Side-chain recognition between a nanobody and a tRNA-uridine aminocarboxypropyltransferase

The target is a tRNA-modifying enzyme, tRNA-uridine aminocarboxypropyltransferase, or possibly one domain of it.

Target sequence: MIRFCLQCLKTKKACICEWITPITTDIELIILQHPTEAKRPLGTAKILSLSLVNCRTFIGENFSEHSELNQLLADDSYHHQVLFLDNESKAIGTDKALLQKKQRVILLDGTWKKAYKMWQLSTNLHSLPKVHLNTDLSGNYRVRKAPKDNALSTAEAGYHILTQLDNDCVASNNVEKFDSILTAFDNMIEFHISQMPEGVFEKNYRS

The site is a largely helical surface, with neighboring loops, toward the target's C-terminus. It mixes acidic residues (Glu156, Asp179, Asp186, Glu190) with nonpolar and aromatic ones (Leu182, Ile189, Ile193, Phe201, Tyr205). The binder is a 113-residue nanobody with three binding loops, CDR1 to CDR3, numbered sequentially rather than by an antibody scheme.

Starting nanobody: DVQLVESGGGLVQPGGSLRLSCAASESIFRFRTMAWYRQGPGEQRELVAVITSKGLIKYADSVKGRFTISRDNAKNMVYLLMSNLRPEDTAVYYCNRIFYEPWGQGTQVTVSS

In silico complex, binder last:
């Protein structure tokens, strides 16, 4: 009988919870997760939601009538923004006046095509500022391309959002504050690789 | 901004050896599983070898026993030592971390029969 962890929803053998280090930050993440992502063995959204006190996850495709999300978006004490790269998006963290508010960033968790469709259907997101990550290392988050499944993972996107907005990282040079998010992802990948025969590995990690 | 630089390719006779090097930026390399891929003429890019940040290694069946992947975490370097090369190994070789779309220019390996 396959048993699942109640916290991370991975199988007990693949449980990631021992690699999670809770992190306190004023930055809130909202993950809008496509239903197909919730069941992926290599899905990474749980790394963020288990690492951060201020992280919420909603599952669906069309969030325009989602009552809890809309209540959150109505709170004007937060600057609400969506990670969504297009010709109108701005580099995250560049508007100093908006940095005076508490920061909330919405992540779309899905393949490029699915994330774009989620954004299109969720008309309540269209009034939010669109932002993209600042560094070349993060520049592959592109919604409008016909994407391959090798874009940034949700955990990596969250990591870069946090390091580019969190005052301890930005102002106090605590560049390692969120590193446990990446090491948890690395440990998850290492476990999956360790369980695969060499031939099966080729099929699962093709570019 | 150059993030991945492959080197060490060249022309070699069958049965020969080459050592490929890959310099990666810290942000690509740090805590990440790194891999070598190759793309032959008219073929799709295929995975050759992978090495995790902790040193777990896997190889494609076609190169197992002939190729050795290694990494130097202090220098952000990945290496591929290729031995007993065959004409079928002729390809452009690329280094990357897994699940990352930007590619370097690669390094050409040509094994002439």
């Amino acid at each position: 009988m396959i048993r699942f962890c109640l916290q991370c929803l991975k199988t007990k053998k693949a449980c990631i919870c021992e690699w999670i280090t809770p992190i306190t930050t004023d930055i809130e993440l909202i993950i809008l997760q496509h239903p197909t992502e919730a069941k992926r063995p290599l899905g990474t959204a749980k790394i963020l939601s288990l690492s951060l006190v201020n992280c919420r996850t909603f599952i669906g495709e069309n969030f325009s009538e989602h009552s809890e999300l809309n209540q959150l978006l109505a709170d004007d004490s937060y600057h609400h923004q969506v990670l969504f790269l297009d010709n109108e998006s701005k580099a995250i963290g560049t508007d100093k006046a908006l940095l005076q508010k508490k920061q909330r960033v919405i992540l779309l968790d899905g393949t490029w095509k699915k994330a774009y469709k989620m954004w299109q259907l969720s008309t309540n997101l269209h009034s939010l500022p669109k932002v993209h990550l600042n560094t070349d290392l993060s520049g592959n988050y592109r919604v409008r391309k016909a994407p391959k499944d090798n874009a940034l993972s949700t955990a990596e996107a969250g990591y870069h959002i946090l390091t580019q907005l969190d005052n301890d990282c930005v102002a106090s040079n605590n560049v390692e504050k969120f590193d446990s998010i990446l090491t948890a992802f690395d440990n998850m990948i290492e476990f999956h690789i360790s369980q695969m025969p060499e031939g099966v590995f080729e099929k699962n990690y093709r570019s | 901004d150059v993030q991945l630089v492959e080197s060490g390719g060249g022309l070699v006779q069958p049965g020969g050896s080459l050592r490929l090097s890959c310099a990666a930026s810290e942000s690509i390399f740090r805590f990440r599983t790194m891999a070598w891929y190759r793309q032959g003429p008219g073929e799709q890019r295929e995975l050759v070898a992978v090495i995790t940040s902790k040193g777990l290694i896997k190889y494609a069946d076609s190169v197992k026993g002939r190729f050795t992947i290694s990494r130097d975490n202090a220098k952000n370097m990945v290496y591929l030592l290729m031995s007993n090369l065959r004409p079928e190994d002729t390809a452009v070789y690329y280094c990357n971390r897994i699940f990352y779309e930007p590619w370097g220019q690669g390094t050409q390996v040509t094994v002439s029969s």

All structures here are computer models, and every effect on binding is predicted from them rather than measured. Each mutant alters the nanobody and is compared with the parent, the best design up to that point.

(1) The first mutant combines p.Ile28Phe in CDR1, p.Ser53Gly in CDR2 and p.Phe99Asp in CDR3, and ranks worse. In the parent, Ile28 has no consistent partner, Ser53 hydrogen-bonds to target Asp186, and Phe99 rests against target Tyr205. Losing the hydroxyl or replacing the ring with a charge could each be costly, but the mutant cannot be placed reliably on the target.

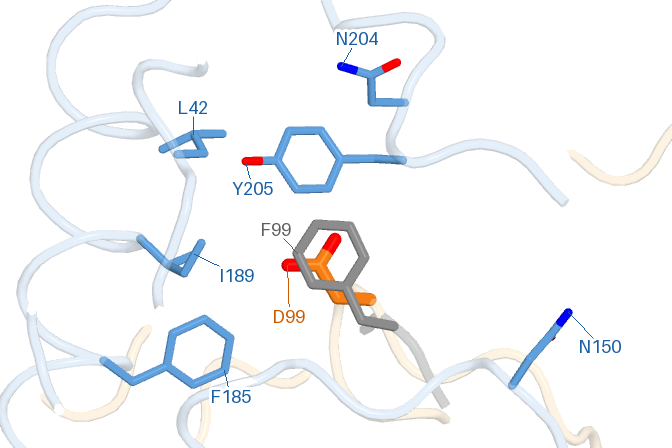
The p.Phe99Asp change near target Phe185, Ile189 and Tyr205, with the old side chain gray, the new one orange and target residues blue. These views use one predicted model apiece and draw its polar contacts as dashes; the text goes by what most predictions agree on, which may be fewer bonds.

(2) With p.Thr33Ser, p.Leu56Met and p.Glu101Arg, predicted binding is reduced. The parent's Leu56, in CDR2, lies against target Glu190, Ile193 and Ser194. Thr33 grazes target Asp186, Ile189 and Ile193, and Glu101 just reaches target Lys148. An arginine near that lysine might be repelled, although the mutant's position is too uncertain to single out a cause.

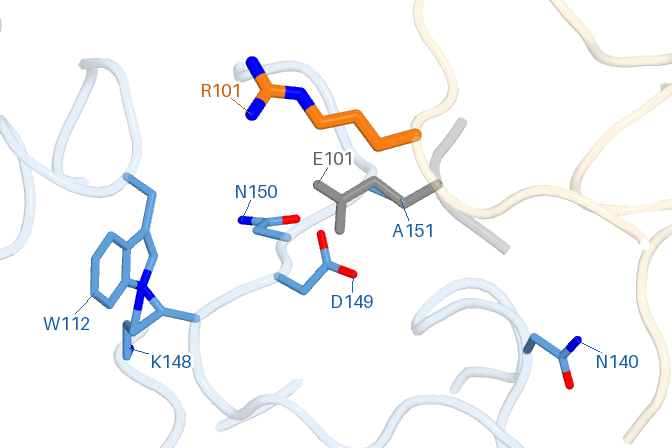
The p.Glu101Arg change near target Lys148, Asp149 and Asn150.

(3) The lone CDR2 change p.Thr52Met ranks far worse. Thr52 sits against target Glu190 and hydrogen-bonds to it. Methionine is longer and has no hydroxyl to offer the carboxylate, so it probably both removes the bond and crowds the helix. No dependable model of the complex emerges.

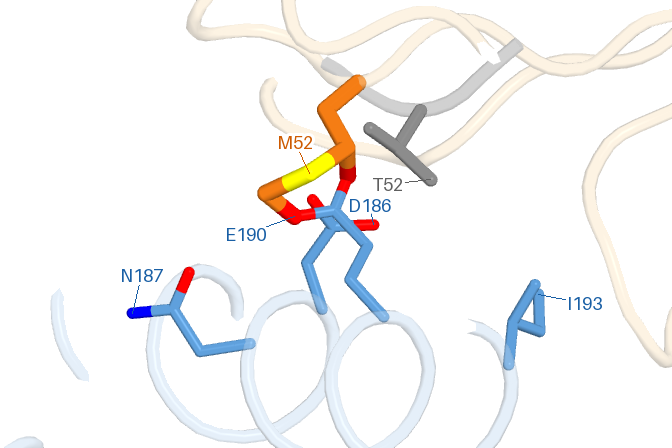
The p.Thr52Met change beside target Asp186, Asn187, Glu190 and Ile193.

(4) Also in CDR2, p.Lys58Val is expected to reduce affinity greatly. Lys58 lies along target Ile193 and Phe201 and hydrogen-bonds to the backbone of target Met196. Lysine suits this mixed setting because it has a hydrocarbon stem and a polar tip. The mutant's binding mode is unresolved, but valine presumably lacks both the reach and the donor.

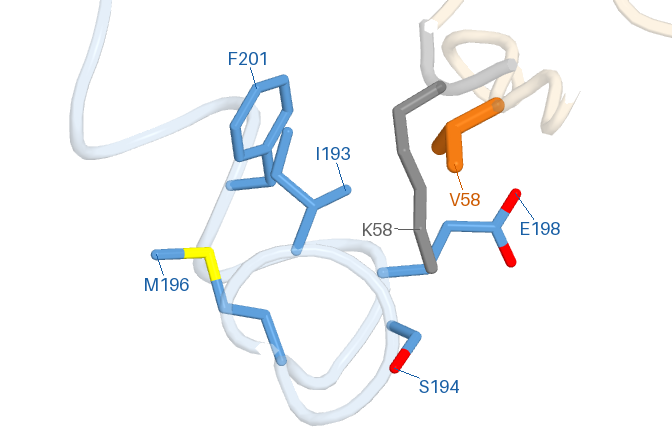
The p.Lys58Val change with target Ile193, Met196 and Phe201.

(5) Predicted binding is improved by p.Glu26Ser in CDR1, and this mutant becomes the parent. Neither glutamate nor serine holds a steady contact with the target, though in CDR3 Tyr100 now rests on target Ala151. Removing a negative charge near an acidic surface may help, but the local contacts do not explain the gain.

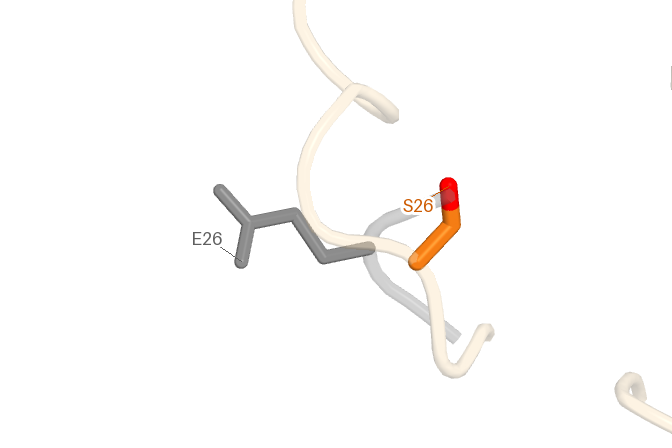
The p.Glu26Ser change, with the old binder laid onto the new pose and no target residue close enough to draw.

(6) Made on its own, p.Ile28Phe ranks worse. In the current parent, Ile28 nestles against target Tyr159, His160 and Leu182, and phenylalanine keeps the same partners. Elsewhere, contact with target Ile193 passes from the binder's Thr33 to Thr52. The larger ring may fit less comfortably, though the contacts reveal no clear cause.

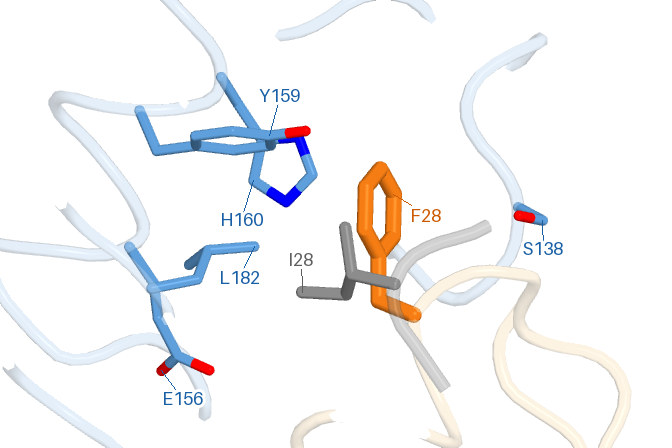
The p.Ile28Phe change among target Tyr159, His160 and Leu182.

(7) Together, p.Tyr100Asp and p.Glu101Asp in CDR3 are expected to enhance affinity, and both are carried forward. Locally, contacts are lost: Asp100 only brushes target Ala151, and Asp101 lacks the salt bridge that Glu101 makes with target Arg206 in the parent. However, the nanobody shifts. Its Lys54 gains a salt bridge with target Glu190, Lys64 meets target Glu198, and Trp103 meets target Lys148. The benefit may come from this reseating, and cannot be assigned to either change alone.

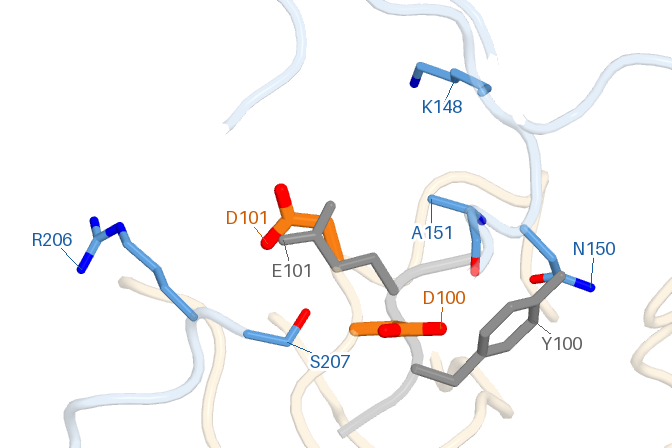
The p.Tyr100Asp and p.Glu101Asp changes near target Lys148, Asn150, Ala151 and Arg206.

(8) The mutant carrying p.Phe31Gly, p.Leu56Ile and p.Asp100Phe ranks far worse. In the parent, Phe31 of CDR1 covers target Asp179 and Leu182, Leu56 lies on target Ile193 and Ser194, and Asp100 skims target Ala151. Glycine removes a whole ring and may loosen the loop, but with no trustworthy placement the other changes remain equally open to suspicion.

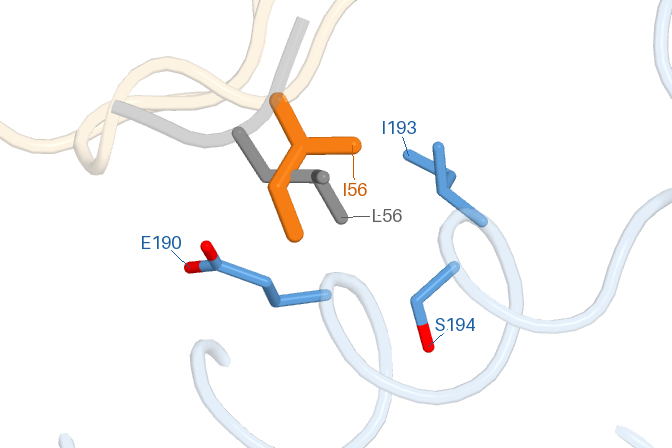
The p.Leu56Ile change beside target Glu190, Ile193 and Ser194.

(9) Pairing p.Phe31His with p.Thr33Ser in CDR1 sharply reduces predicted binding. Histidine offers a smaller, more polar ring where Phe31 meets target Asp179 and Leu182. Serine lacks the methyl group of Thr33, which in this parent rests on target Ile189. Thinner nonpolar contact is a plausible explanation, although the modelled complex is too uncertain to confirm it.

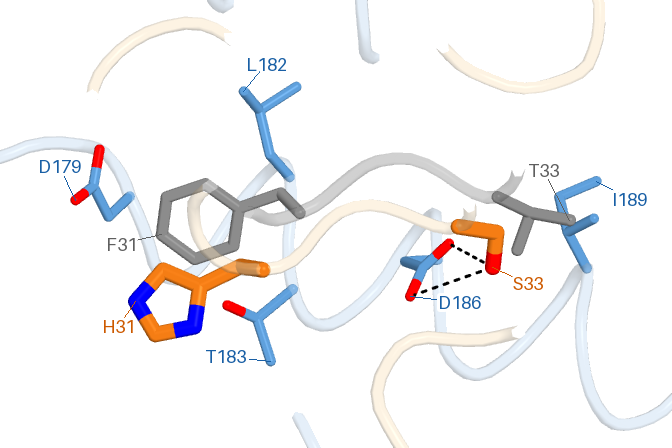
The p.Phe31His and p.Thr33Ser changes along target Asp179, Leu182, Asp186 and Ile189.

(10) Combining p.Ile28Phe with p.Leu56Val gives a far worse ranking. Ile28 lies against target Glu156, Tyr159 and Leu182, whereas Phe28 finds no lasting partner. Val56 touches target Glu190 in place of Ile193 and Ser194. As the nanobody moves, Arg97 gains a hydrogen bond to the backbone of target Ala151, but Lys54 loses its salt bridge with target Glu190. The new bond apparently does not offset these losses.

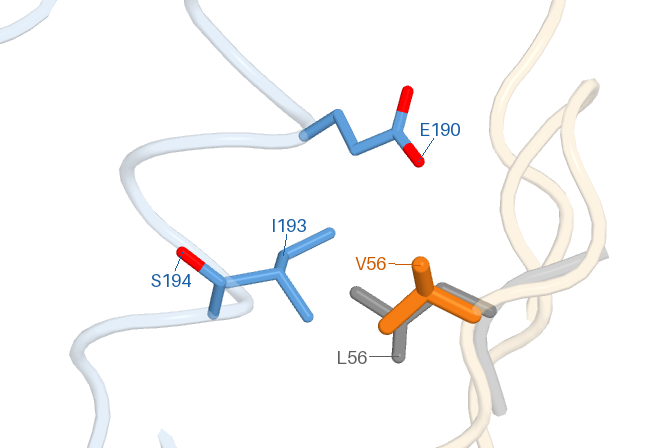
The p.Leu56Val change next to target Glu190, Ile193 and Ser194.

(11) Three CDR1 changes, p.Ser26Glu, p.Ile28Phe and p.Thr33Ser, are expected to reduce affinity substantially. Ser26 lightly touches target Asp136 and Leu137, while the restored glutamate, possibly repelled by that aspartate, has no steady contact. Phe28 again gives up the isoleucine's packing, and Ser33 trades firm contact with target Ile189 for glancing ones. The binder shifts, bringing Ile98 onto target Ile193 and breaking the salt bridge from Lys54 to target Glu190.

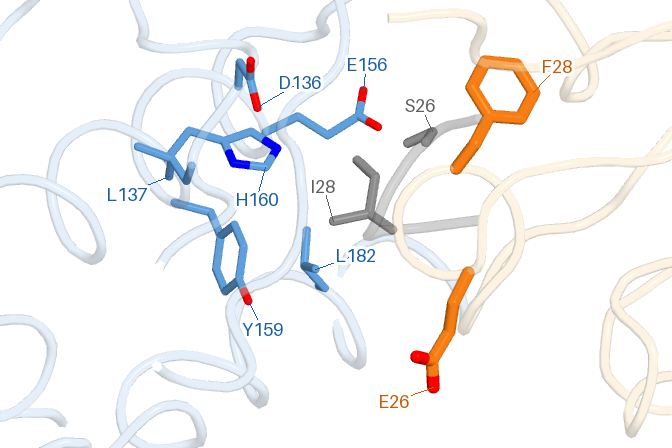
The p.Ser26Glu and p.Ile28Phe changes near target Asp136, Leu137, Tyr159 and Leu182.

(12) With p.Ser27Leu, p.Phe31Ile and p.Tyr59Val, the design ranks far worse and has no well-defined position on the target. In the parent, Ser27 grazes target Asp136 and His160, Phe31 covers target Asp179 and Leu182, and Tyr59 forms a main-chain hydrogen bond with target Gly199. Valine could in principle keep that bond, while a branched isoleucine may poorly mimic the flat Phe31 ring. The effects cannot be separated.

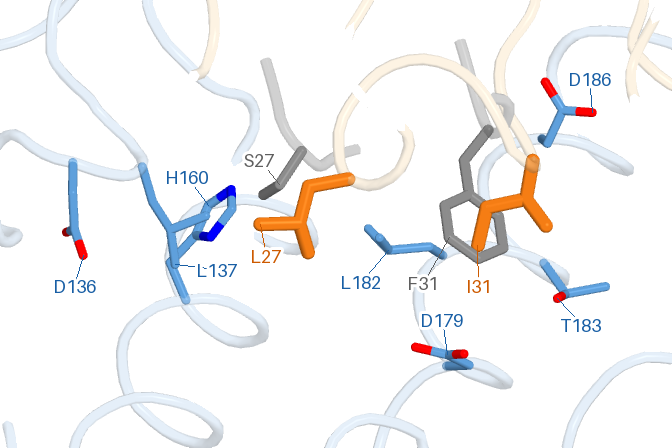
The p.Ser27Leu and p.Phe31Ile changes near target Asp136, His160, Asp179 and Leu182.

(13) Predicted binding is greatly reduced by p.Ser53Phe, p.Arg97Val and p.Asp100Leu. All three replace polar side chains with hydrophobic ones. Phenylalanine cannot reproduce the Ser53 hydrogen bond to target Asp186, nor valine the CDR3 salt bridge from Arg97 to target Glu156. Asp100 has only slight contact with target Ala151 to lose. No reliable complex is obtained, but leaving target carboxylates without these partners is a likely cost.

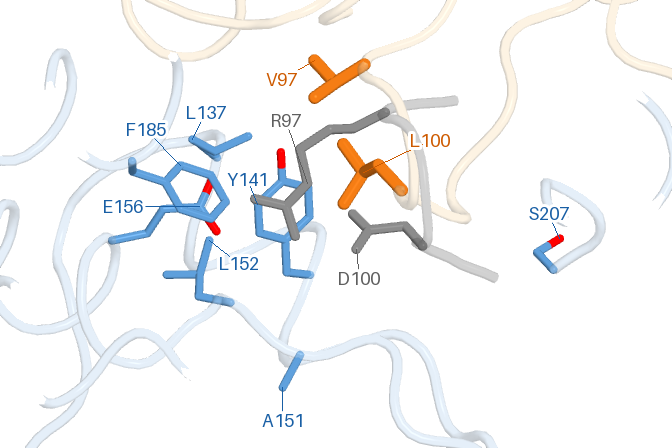
The p.Arg97Val and p.Asp100Leu changes near target Ala151, Leu152 and Glu156.

(14) The single CDR1 change p.Arg32Asn ranks worse. Arg32 forms a salt bridge with target Glu156, which the shorter, neutral asparagine scarcely reaches. The nanobody shifts, parting its Ile28 from target Glu156 and its Trp103 from target Lys148. This suggests that position 32 needs enough length to engage the glutamate.

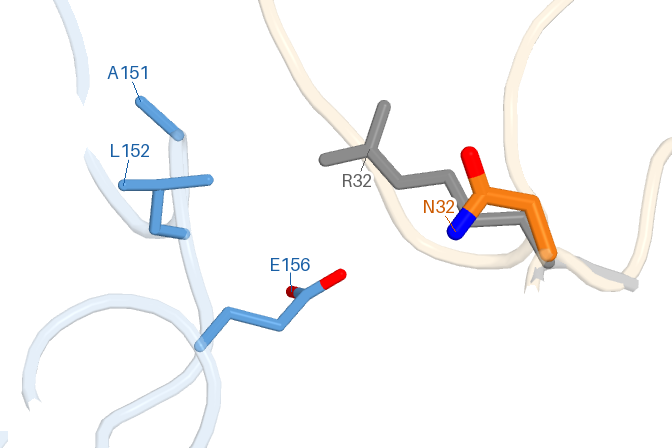
The p.Arg32Asn change beside target Ala151, Leu152 and Glu156.

(15) A large fall in predicted binding follows p.Lys54His with p.Phe99Ile. In the parent, Lys54 of CDR2 hydrogen-bonds to target Asn187 and pairs with target Glu190, while Phe99 sits among target Leu42, Ile189 and Tyr205. Histidine is shorter than lysine and mostly neutral, and isoleucine offers less surface than phenylalanine. Either could matter, and the mutant's placement remains in doubt.

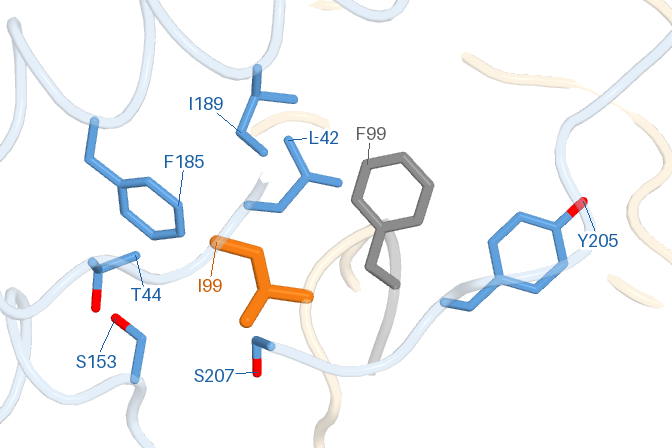
The p.Phe99Ile change among target Leu42, Ile189 and Tyr205, with the mutant laid onto the parent's pose.

(16) The mutant with p.Arg32Tyr, p.Thr52Ser and p.Leu56Phe ranks better and becomes the parent. Tyr32 replaces the salt bridge to target Glu156 with a hydrogen bond and packs against both that residue and target Phe185, so a positive charge seems dispensable here. Ser52 keeps the bond to target Glu190 but leaves target Ile193, while Phe56 spans target Glu190, Ile193 and Ser194. The binder resettles, with new hydrogen bonds to target Asp186 from the Thr33 side chain and the backbones of Thr33 and Ser53. These additions appear to outweigh the lost packing of Ile28, Thr33 and Lys54 on target Glu156, Ile189 and Glu190, respectively. Credit belongs to the combination.

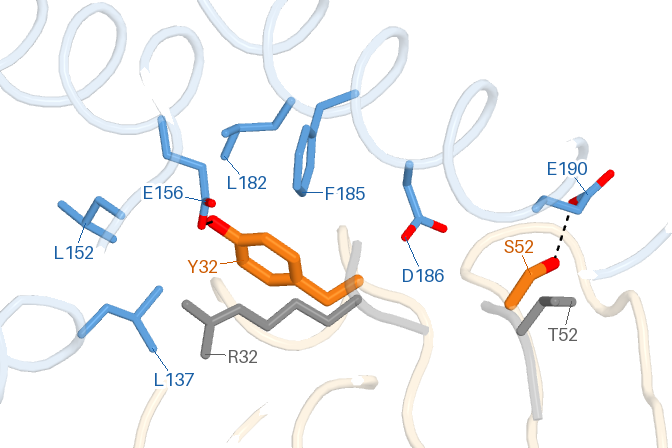
The p.Arg32Tyr and p.Thr52Ser changes with target Glu156, Phe185, Asp186 and Glu190.

(17) With p.Tyr59Leu in CDR2, predicted binding is essentially unchanged, and the parent is kept. Tyr59 only brushes target Phe201, and leucine makes similarly faint contact with target Glu198 and Phe201. This side chain appears to contribute little.

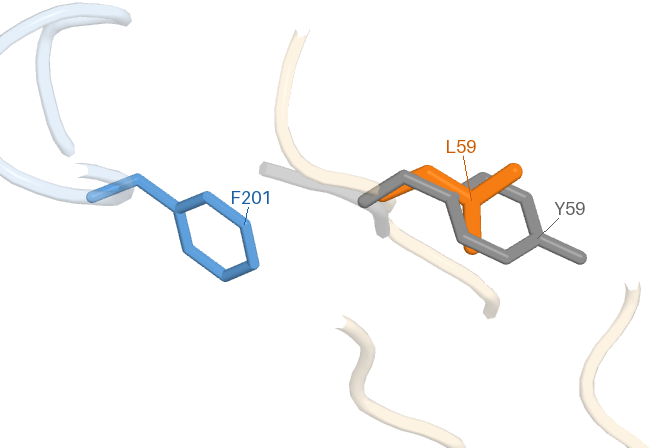
The p.Tyr59Leu change beside target Phe201.

The best design overall is mutant 16, which carries p.Glu26Ser, p.Arg32Tyr, p.Thr52Ser, p.Leu56Phe, p.Tyr100Asp and p.Glu101Asp. It ranks far better than the starting nanobody, and its interface is predicted with confidence.

Final nanobody: DVQLVESGGGLVQPGGSLRLSCAASSSIFRFYTMAWYRQGPGEQRELVAVISSKGFIKYADSVKGRFTISRDNAKNMVYLLMSNLRPEDTAVYYCNRIFDDPWGQGTQVTVSS

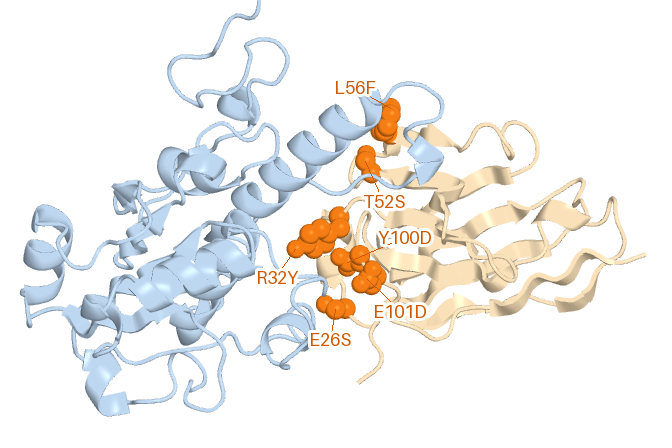
The whole final complex, with the target pale blue, the binder pale orange and side chains that differ from the start as orange spheres.

The predictions favor a binder that supplies hydrogen-bond donors to the target's acidic helices. Small hydroxyl residues at binder positions 33 and 53 serve target Asp186, another at 52 serves target Glu190, and Lys54 reaches target Asn187. Target Glu156 is met by Arg97 and by a long donor at 32, tyrosine in the best design. Lys58 combines packing on target Ile193 and Phe201 with bonds to the target backbone.

Nonpolar contacts surround these bonds. The favored arrangement puts Ile28 and Phe31 on target Leu182, Phe56 on target Ile193, and Phe99 against target Ile189, Met196 and Tyr205, with framework Leu47 on target Phe201. At the edge, serine is preferred to glutamate at 26. The aspartates at 100 and 101 are favored as a pair, and in the final model they contact target Asn150, with Asp101 also bridging to target Arg206.

The clearest changes to avoid, each unfavorable on its own in the predictions, are methionine at 52, valine at 58, asparagine at 32 and phenylalanine at 28. Replacing Phe31, Thr33, Ser53, Lys54, Arg97 or Phe99 also accompanies poorer rankings, but only in combinations, so the case for keeping each is less certain.